# A nanobody against Methylophaga XerC, side chain by side chain

The target, recombinase XerC from an unclassified Methylophaga: MTEHTLSKTIDRYLTVKEEKQLFKVVGSIKGNLAERDMAWMELLRYTAIRVGSLVGISVQDARHAIAIGRLELRSEFAKRGKGYSIPLTKKAKHALKELLRVRVAMGYALEPDAPLVMSQKGKGISIRSLQSRLRHWVDMAGLDDITPHWFRHTLAMRIMNQSTAVNKLGVVQAALGHTTATATMIYTRPSKEDIALAMEEAS

The starting binder, a nanobody (VHH): EVQLVESGGGLVQTGGSLRLSCTASGSISSFDLMGWYRQVPGTQYELVAGIAKSGSALYEDSVKGRFTISRDNAKNTLYLQMNSLKPEDTGMYYCAGADATIPRKSWGQGTQVTVSS

Predicted complex (target, then binder):
């Protein structure tokens, strides 16, 4: 398996300013499509799940996750690993509730096995469509080169930069469902400035 | 397809004001968001100010309190009042309209704003 590029470099992530701008633009627009897209972007942002997991969430999965406060992700949606479970933050729970509401507003009953996130064409949203929708919103916000994977990097970097947890790396590994520490290590790469400062401080 | 024409740019000193106008060839009332974008020197565009169909305005943080977006649906015109201009506001300013379903379709040719120290 050739994971060397993804495991050794971090793609760009959303700055606080960029994130604020993106969600502000989407939130300024009323209508089912904008509200749907706001909600699944928030879900990606506050759970760091992959888009493949997102498009595979059923109505029953969402209801169960809200009820128990954890989102359970099945192995068929996890990359090269077992399924995993993540706690739902207040914002992630809100995003799931919004997706359920928007599903009904779009005219789709809450059938347990049906996809949570629907396209306008009566099918579950595809990965390609979701990526196209993100590009649309990014363009409206005047931002460059955001992909869905950047939400995942954003959560990881916020944990690394802002958490008081003793084992931040272990927290990121668990939140992202990484099966190896190597995949998580990309979030610990110091800049030349970080290295110089730390060496100075230890003198 | 709605055509958009920007005007009102120019050279102004720091602390000065400009009013940009964007006149459309057709109705602007159907756009979910109309906005002013600027290209800072280099490759980046950024949304400076937007106005939703509801009339709600949004602003990039660095211009909030200094810039005011407005529109006149009867005249099919979007405005940007720019006060307390700073050198970092220098750039080519474009107006655009878009909605939640259809990608942003319309750019004008832009209007140059240059703020001297």
């Amino acid at each position: 398996m050739t994971e060397h590029t993804l495991s050794k470099t971090i793609d760009r992530y959303l700055t606080v300013k960029e994130e604020k701008q993106l969600f502000k633009v989407v939130g300024s627009i009323k209508g089912n499509l904008a509200e749907r897209d706001m909600a699944w972007m928030e879900l990606l942002r506050y759970t760091a799940i992959r888009v493949g997991s997102l498009v595979g969430i059923s109505v029953q999965d969402a209801r169960h996750a809200i009820a128990i406060g954890r989102l359970e992700l099945r192995s068929e949606f996890a990359k090269r690993g077992k399924g995993y479970s993540i706690p739902l933050t207040k914002k992630a729970k809100h995003a799931l509730k919004e997706l359920l509401r928007v599903r009904v507003a779009m005219g789709y009953a809450l059938e347990p096995d049906a996809p949570l996130v629907m396209s306008q064409k009566g099918k579950g949203i595809s990965i390609r469509s979701l990526q196209s929708r993100l590009r649309h919103w990014v363009d409206m916000a005047g931002l460059d080169d955001i992909t869905p994977h950047w939400f995942r990097h954003t959560l990881a970097m916020r944990i690394m930069n802002q958490s008081t947890a003793v084992n931040k790396l272990g927290v990121v590994q668990a939140a992202l469902g990484h099966t190896t520490a190597t995949a998580t290590m990309i979030y610990t790469r110091p800049s030349k400035e970080d290295i110089a400062l730390a060496m100075e401080e230890a003198s | 397809e709605v055509q958009l024409v920007e005007s009102g740019g120019g050279l102004v000193q720091t602390g000065g004001s400009l009013r940009l106008s964007c006149t459309a060839s057709g109705s602007i009332s159907s756009f979910d968001l109309m906005g002013w974008y600027r290209q800072v020197p280099g490759t980046q565009y950024e949304l400076v100010a937007g106005i939703a169909k509801s009339g709600s305005a949004l602003y990039e943080d660095s211009v909030k309190g200094r810039f005011t977006i407005s529109r006149d649906n009867a005249k099919n015109t979007l405005y940007l009042q720019m006060n307390s201009l700073k050198p970092e506001d220098t750039g080519m300013y474009y107006c655009a309209g878009a909605d939640a379903t259809i990608p942003r379709k319309s750019w004008g040719q832009g209007t140059q704003v240059t703020v001297s120290s």

The site was mostly helical, comprising target residues K17 to D37 and R133 to D144. The binder's CDR2 and neighbouring framework lay along the target's K17 to S28, while CDR3 met H136, W137, D139 and M140. Numbering runs sequentially along each chain and follows no antibody scheme.

All structures were predicted, and every binding outcome was computed from them, not measured. Each mutant was built on, and compared with, the best design so far, called the reference.

## CDR2, CDR3 and the periphery

The first mutant was L58→F + D99→L + T101→L + I102→L. L58 had rested against the target's K24 and V25, the backbone of D99 hydrogen-bonded to target H136, T101 touched target L33, and I102 grazed H136. The set was expected to weaken binding. No reliable pose emerged, so the damage could not be traced to any one mutation.

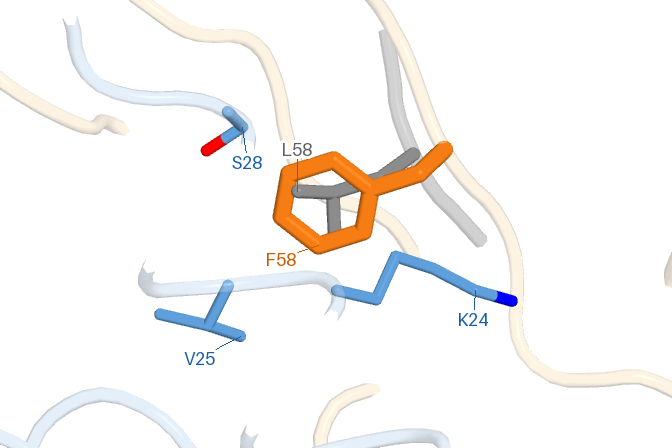
L58→F beside target K24, V25 and S28, with the old side chain gray, the new one orange and target residues blue. These views use one predicted model apiece and draw its polar contacts as dashes; only those that persist from model to model count as bonds in the text.

S56→I replaced a CDR2 serine that had no steady contact with the target. After this mutation the predicted affinity was higher, and the mutant became the reference. The isoleucine made no steady contact either, but binder L58 now also reached target S28. A β-branched side chain may have settled the loop, an indirect effect at most.

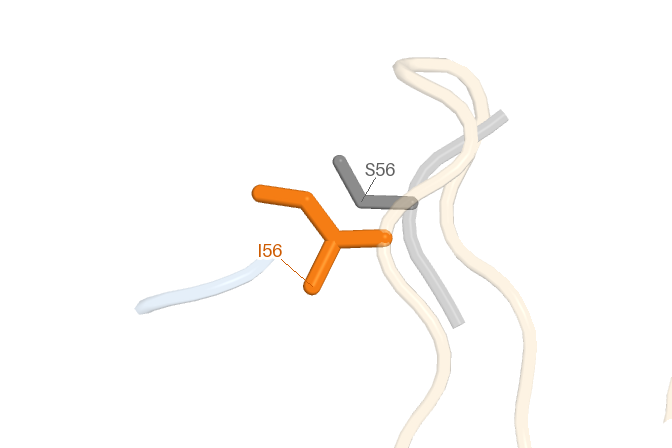
S56→I, with no target residue close enough to draw.

M34→L altered a CDR1 residue that also lay clear of the target. In the model it had a neutral influence on binding and was not kept. The leucine stayed out of the interface, as one might expect at a position that usually faces the nanobody core. A new contact between binder Q44 and target D144 brought no evident gain.

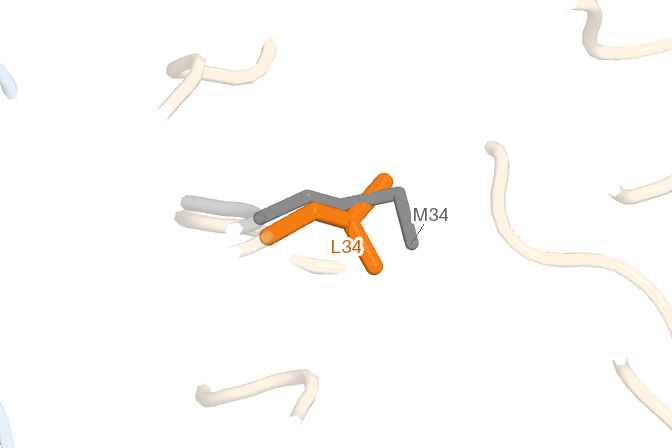
M34→L, with no target residue near enough to show.

## CDR3 along the target's R133 to M140

K105→I removed a lysine that, in the reference, formed a salt bridge with target D139 and a hydrogen bond to its backbone. For predicted binding this was very harmful, and the complex could no longer be placed with confidence. Isoleucine can supply neither interaction, so the lysine's charged tip was probably an important anchor.

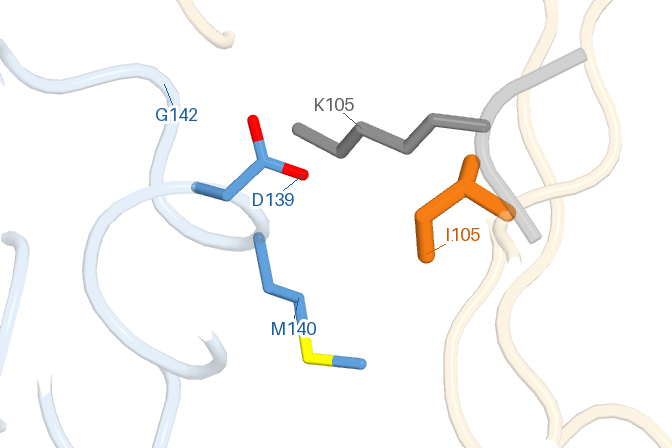
K105→I laid onto the reference pose, with target D139, M140 and G142.

A100→D changed an alanine that packed against target W137 while its backbone hydrogen-bonded to R133 and H136. Placed in the reference, it shifted computed binding sharply for the worse, leaving no trustworthy pose. With the main chain held so close to the helix, there was likely little room for more than a methyl group, and burying a carboxylate would add to the cost.

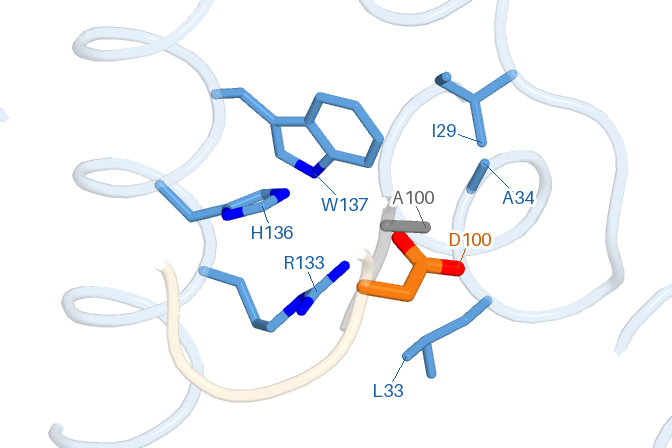
A100→D among target I29, L33, A34, R133, H136 and W137.

D99→R + P103→Y + K105→Y involved two residues in contact with target H136, D99 through its backbone and P103 through packing, plus the lysine paired with D139. The combination was expected to weaken binding greatly, and it gave no dependable complex. Losing the lysine might have been enough, although the other mutations could have contributed.

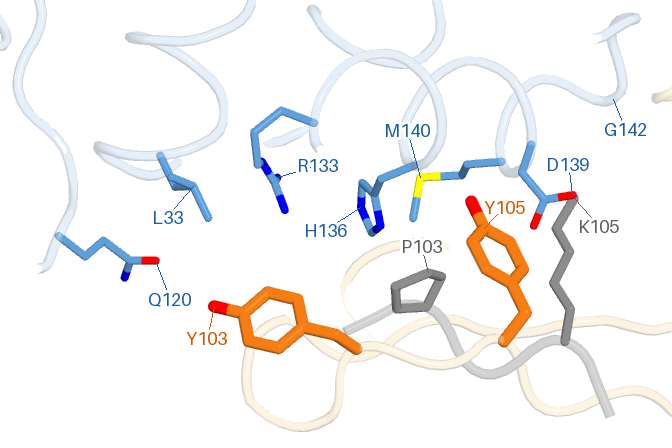
P103→Y and K105→Y laid onto the reference pose, with target residues including H136, D139 and M140.

Next came L33→D + L58→S + A98→P + K105→N. Binder L33 and A98 had both packed against target M140, L58 against K24, V25 and S28, and K105 had held D139. Afterwards the modelled affinity was far lower, with no settled pose. Plausible causes were many: a charge beside the methionine, less nonpolar surface in CDR2, a constrained CDR3 backbone and, again, no positive charge at 105.

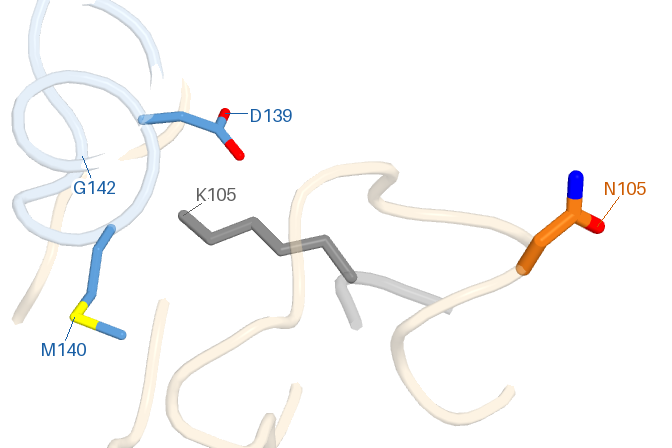
K105→N laid onto the reference pose, near target D139, M140 and G142.

D99→N exchanged an acid for its amide at a residue whose backbone bonded to target H136. Its influence on predicted binding was neutral, and the reference stood. The hydrogen bond survived, and binder Q44 again met target D144. The charge at 99 thus seemed dispensable, which fits a contact made by the main chain.

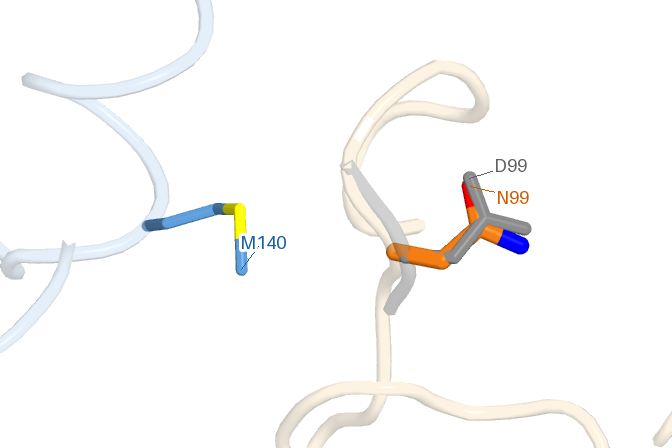
D99→N, with target M140.

S30→G + D99→N + T101→S combined that same exchange with mutations at binder S30, which had no steady target contact, and T101, which in the reference only brushed target L33, R133 and H136. For modelled binding the trio was beneficial, and all three were carried forward. Contacts at the mutated positions were unchanged, while binder A100 gained target L33 and Q44 touched D144. Since D99→N alone had been neutral, the gain presumably needed at least one of the other two, perhaps through small adjustments of the loops.

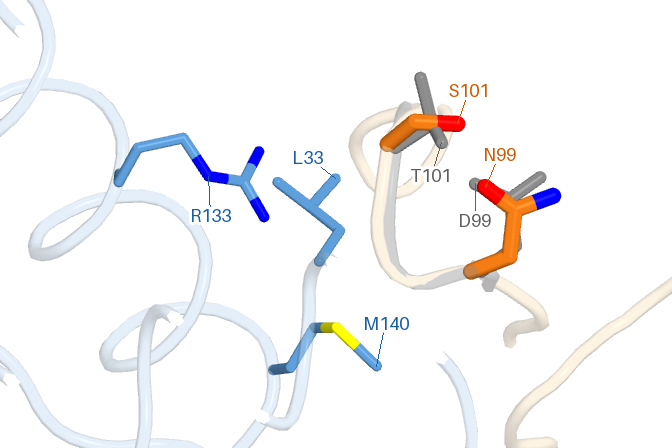
T101→S and D99→N, with target L33, R133 and M140.

## The CDR2 flank and the middle of CDR3

I56→V + A57→I + R104→P changed two CDR2 residues without steady contacts and an arginine salt-bridged to target D139. Introduced into the reference, they shifted predicted binding unfavorably. V56 now packed against target S28, binder S54 hydrogen-bonded to the S28 backbone, and P104 lay against D139 and M140. More contacts therefore did not mean a better design. The lost salt bridge or the proline's backbone restriction may have outweighed them, though neither was tested alone.

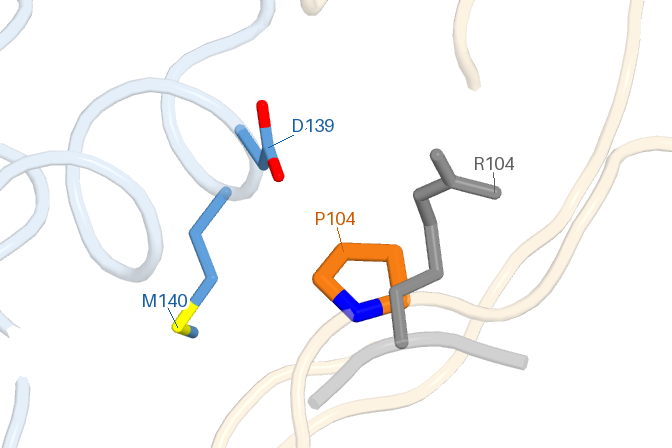
R104→P beside target D139 and M140.

In Y59→D + N99→Q + P103→L, the backbones of Y59 and N99 had bonded to target K24 and H136 respectively, and P103 had barely reached H136. This mutant was expected to bind more weakly. Q99 kept its bond, L103 spread over target S132, R133 and H136, and binder K105 engaged D139. However, D59 only skimmed K24, binder D61 lost its salt bridge to K20, and A100 lost both its bond to H136 and its packing on target L33. Those losses suggested a slight reseating that cost more than it gained.

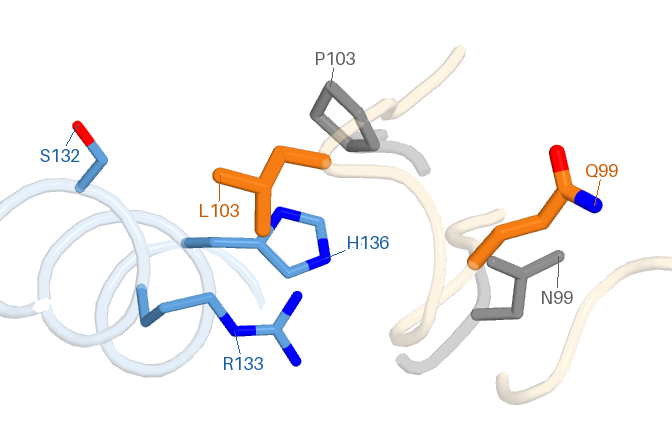
P103→L and N99→Q, with target S132, R133 and H136.

D32→F + S54→T + L58→F + I102→F touched all three CDRs. Binder D32 had packed against target I29 and L58 against K24, V25 and S28, while S54 and I102 made glancing contact with S28 and H136. With these mutations the computed affinity was much lower and the pose uncertain. Three new aromatic rings may have overcrowded the interface. L58→F had now appeared in two poorer mutants, but never alone.

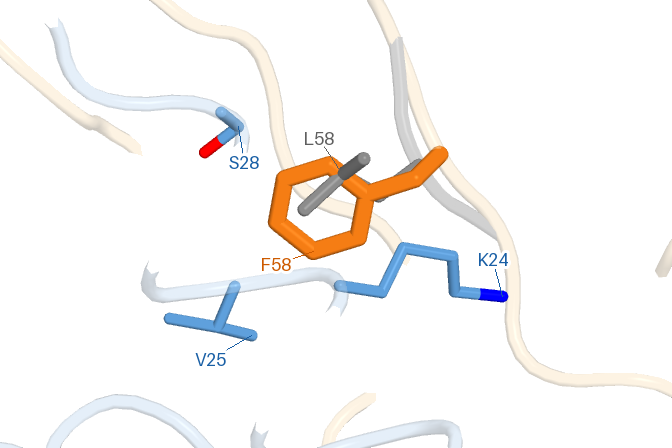
L58→F laid onto the reference pose, with target K24, V25 and S28.

A52→Q + A98→W + I102→Q replaced alanines lying against target S28 and M140, along with the isoleucine at the edge of H136. In the prediction, these mutations strongly disfavored binding, and no convincing arrangement was found. An alanine that already touches its partner often marks a tight spot, so the much larger side chains at 52 and 98 were the likely suspects.

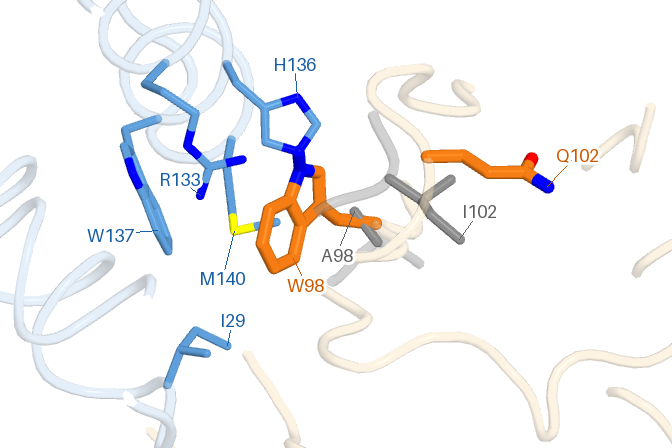
A98→W and I102→Q, with target I29, R133, H136, W137 and M140.

L33→I + L58→M + A100→K altered the binder leucines on target M140 and on K24, V25 and S28. It also replaced the alanine that packed on target L33 and W137 and bonded to R133 and H136. For predicted binding the set was very harmful, yielding no credible pose. The leucine replacements were chemically mild, which made the lysine the likelier cause. With both charges now faring badly at 100, limited space was a reasonable common explanation.

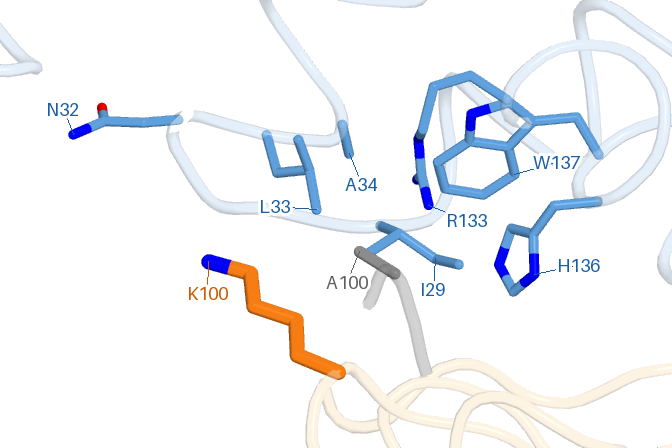
A100→K laid onto the reference pose, with target residues including I29, L33, R133 and W137.

## CDR3 around the target's L33, H136 and D139

I102→H + P103→L + R104→H changed two residues that lightly touched target H136 and the arginine paired with D139. Added to the reference, they left modelled binding about where it was and were not retained. H102 made a backbone hydrogen bond to H136, L103 packed on R133 and H136, and H104 merely grazed H136. Binder K105 took over the salt bridge to D139, while Q44, D61 and A100 lost their contacts with target D144, K20 and L33 respectively. Gains and losses apparently cancelled, and R104 looked replaceable when K105 served D139.

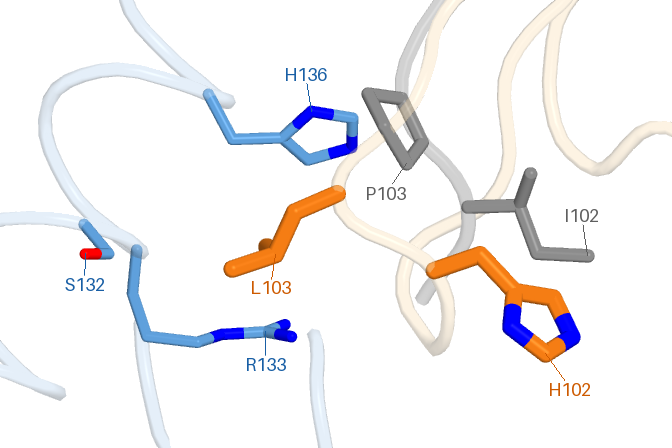
P103→L and I102→H, with target S132, R133 and H136.

In A57→T + L58→I + S101→F + I102→S, A57 had no steady contact and L58 lay on target K24, V25 and S28. S101 only brushed target L33, R133 and H136, and I102 skimmed H136. The set was expected to improve binding, and it became the reference.

F101 now packed against target L33, A34, R133 and W137, a largely nonpolar patch well suited to a phenyl ring. That was the most appealing explanation, though no mutant isolated it. I58 held K24 and V25, binder I56 took over S28, and S54 reached target K30, while T57 and S102 contributed little directly. K105 replaced R104 on D139. The gain came despite Y59 losing its bond to K24 and A100 its contact with target L33.

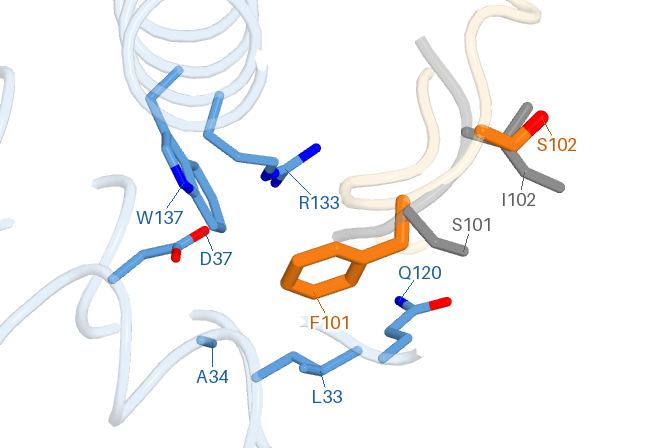
S101→F and I102→S, with target residues including L33, A34, R133 and W137.

T57→L + N99→R + P103→I + K105→R involved the noncontacting T57, N99 with its backbone bond to target H136, P103 at the fringe of H136, and the lysine bridging D139. After these mutations the predicted affinity was lower. Yet R99 kept its bond, R105 kept the salt bridge and also bonded to the D139 backbone, and binder S102 gained a backbone bond to H136. L57 and I103 added no contacts. The contacts did not explain the decline.

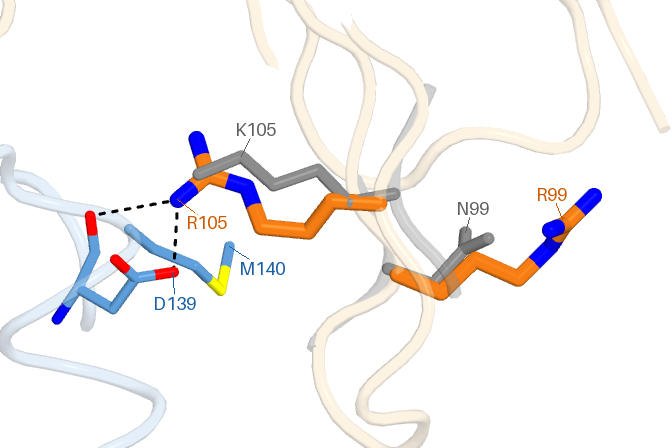
K105→R and N99→R, with target D139 and M140.

D32→M + A52→L + A100→Y + F101→Y changed binder D32, by now barely touching target I29, and A52, which lay on S28. A100 had packed on target I29 and W137 and bonded to R133 and H136, and F101 had covered target L33, A34, R133 and W137. Together the mutations heavily disfavored binding in the model, and no firm pose remained. Enlarging two closely packed alanines was the probable reason, and the tyrosine at 101 could not be judged separately.

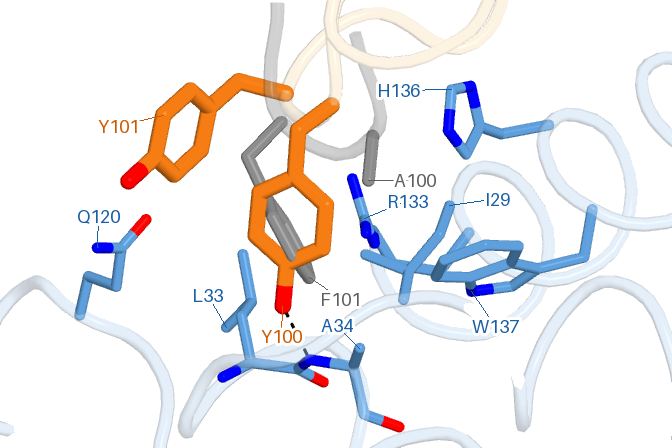
A100→Y and F101→Y, with target residues including I29, L33, R133 and W137.

## What the target wants

The best design carried S30→G + S56→I + A57→T + L58→I + D99→N + T101→F + I102→S relative to the start. It was predicted to bind far better, with a moderately confident interface.

Its sequence: EVQLVESGGGLVQTGGSLRLSCTASGSISGFDLMGWYRQVPGTQYELVAGIAKSGITIYEDSVKGRFTISRDNAKNTLYLQMNSLKPEDTGMYYCAGANAFSPRKSWGQGTQVTVSS

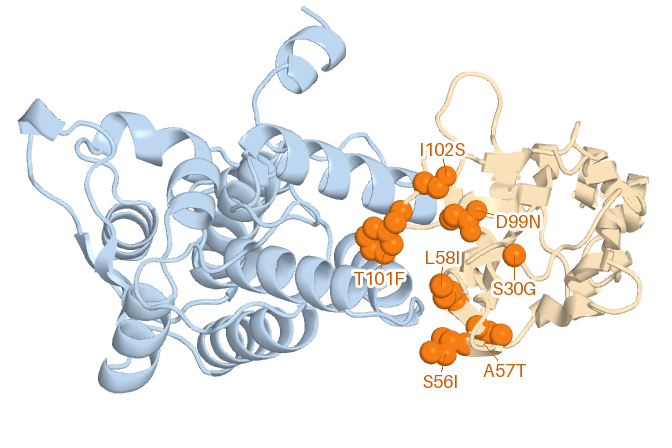
The final complex, with the target pale blue, the binder pale orange and the side chains that differ from the start as orange spheres.

The predictions favored a CDR3 held close to the target's R133 to M140. They called for alanine at binder 100, backbone hydrogen bonds from 99 and 100, and a lysine at 105 for target D139. These came with aspartate or asparagine at 99 and, in the best design, phenylalanine at 101 against target L33 and W137. Binder L33 and A98 covered target M140.

On the other flank, the models favored isoleucine at binder 56, leucine or isoleucine at 58 against target K24 and V25, and alanine at 52 against S28. The framework contributed too, with Y37 and L47 hydrogen-bonding to target M140 and Q21, and the acidic E60 and D61 pairing with K17 and K20.

The clearest things to avoid, by these predictions, were a larger or charged residue at binder 100 and an uncharged one at 105. Bulk at 52, 58 or 98 was also suspect, though seen only alongside other mutations. Extra contacts at 103 and 104 never came with a predicted gain.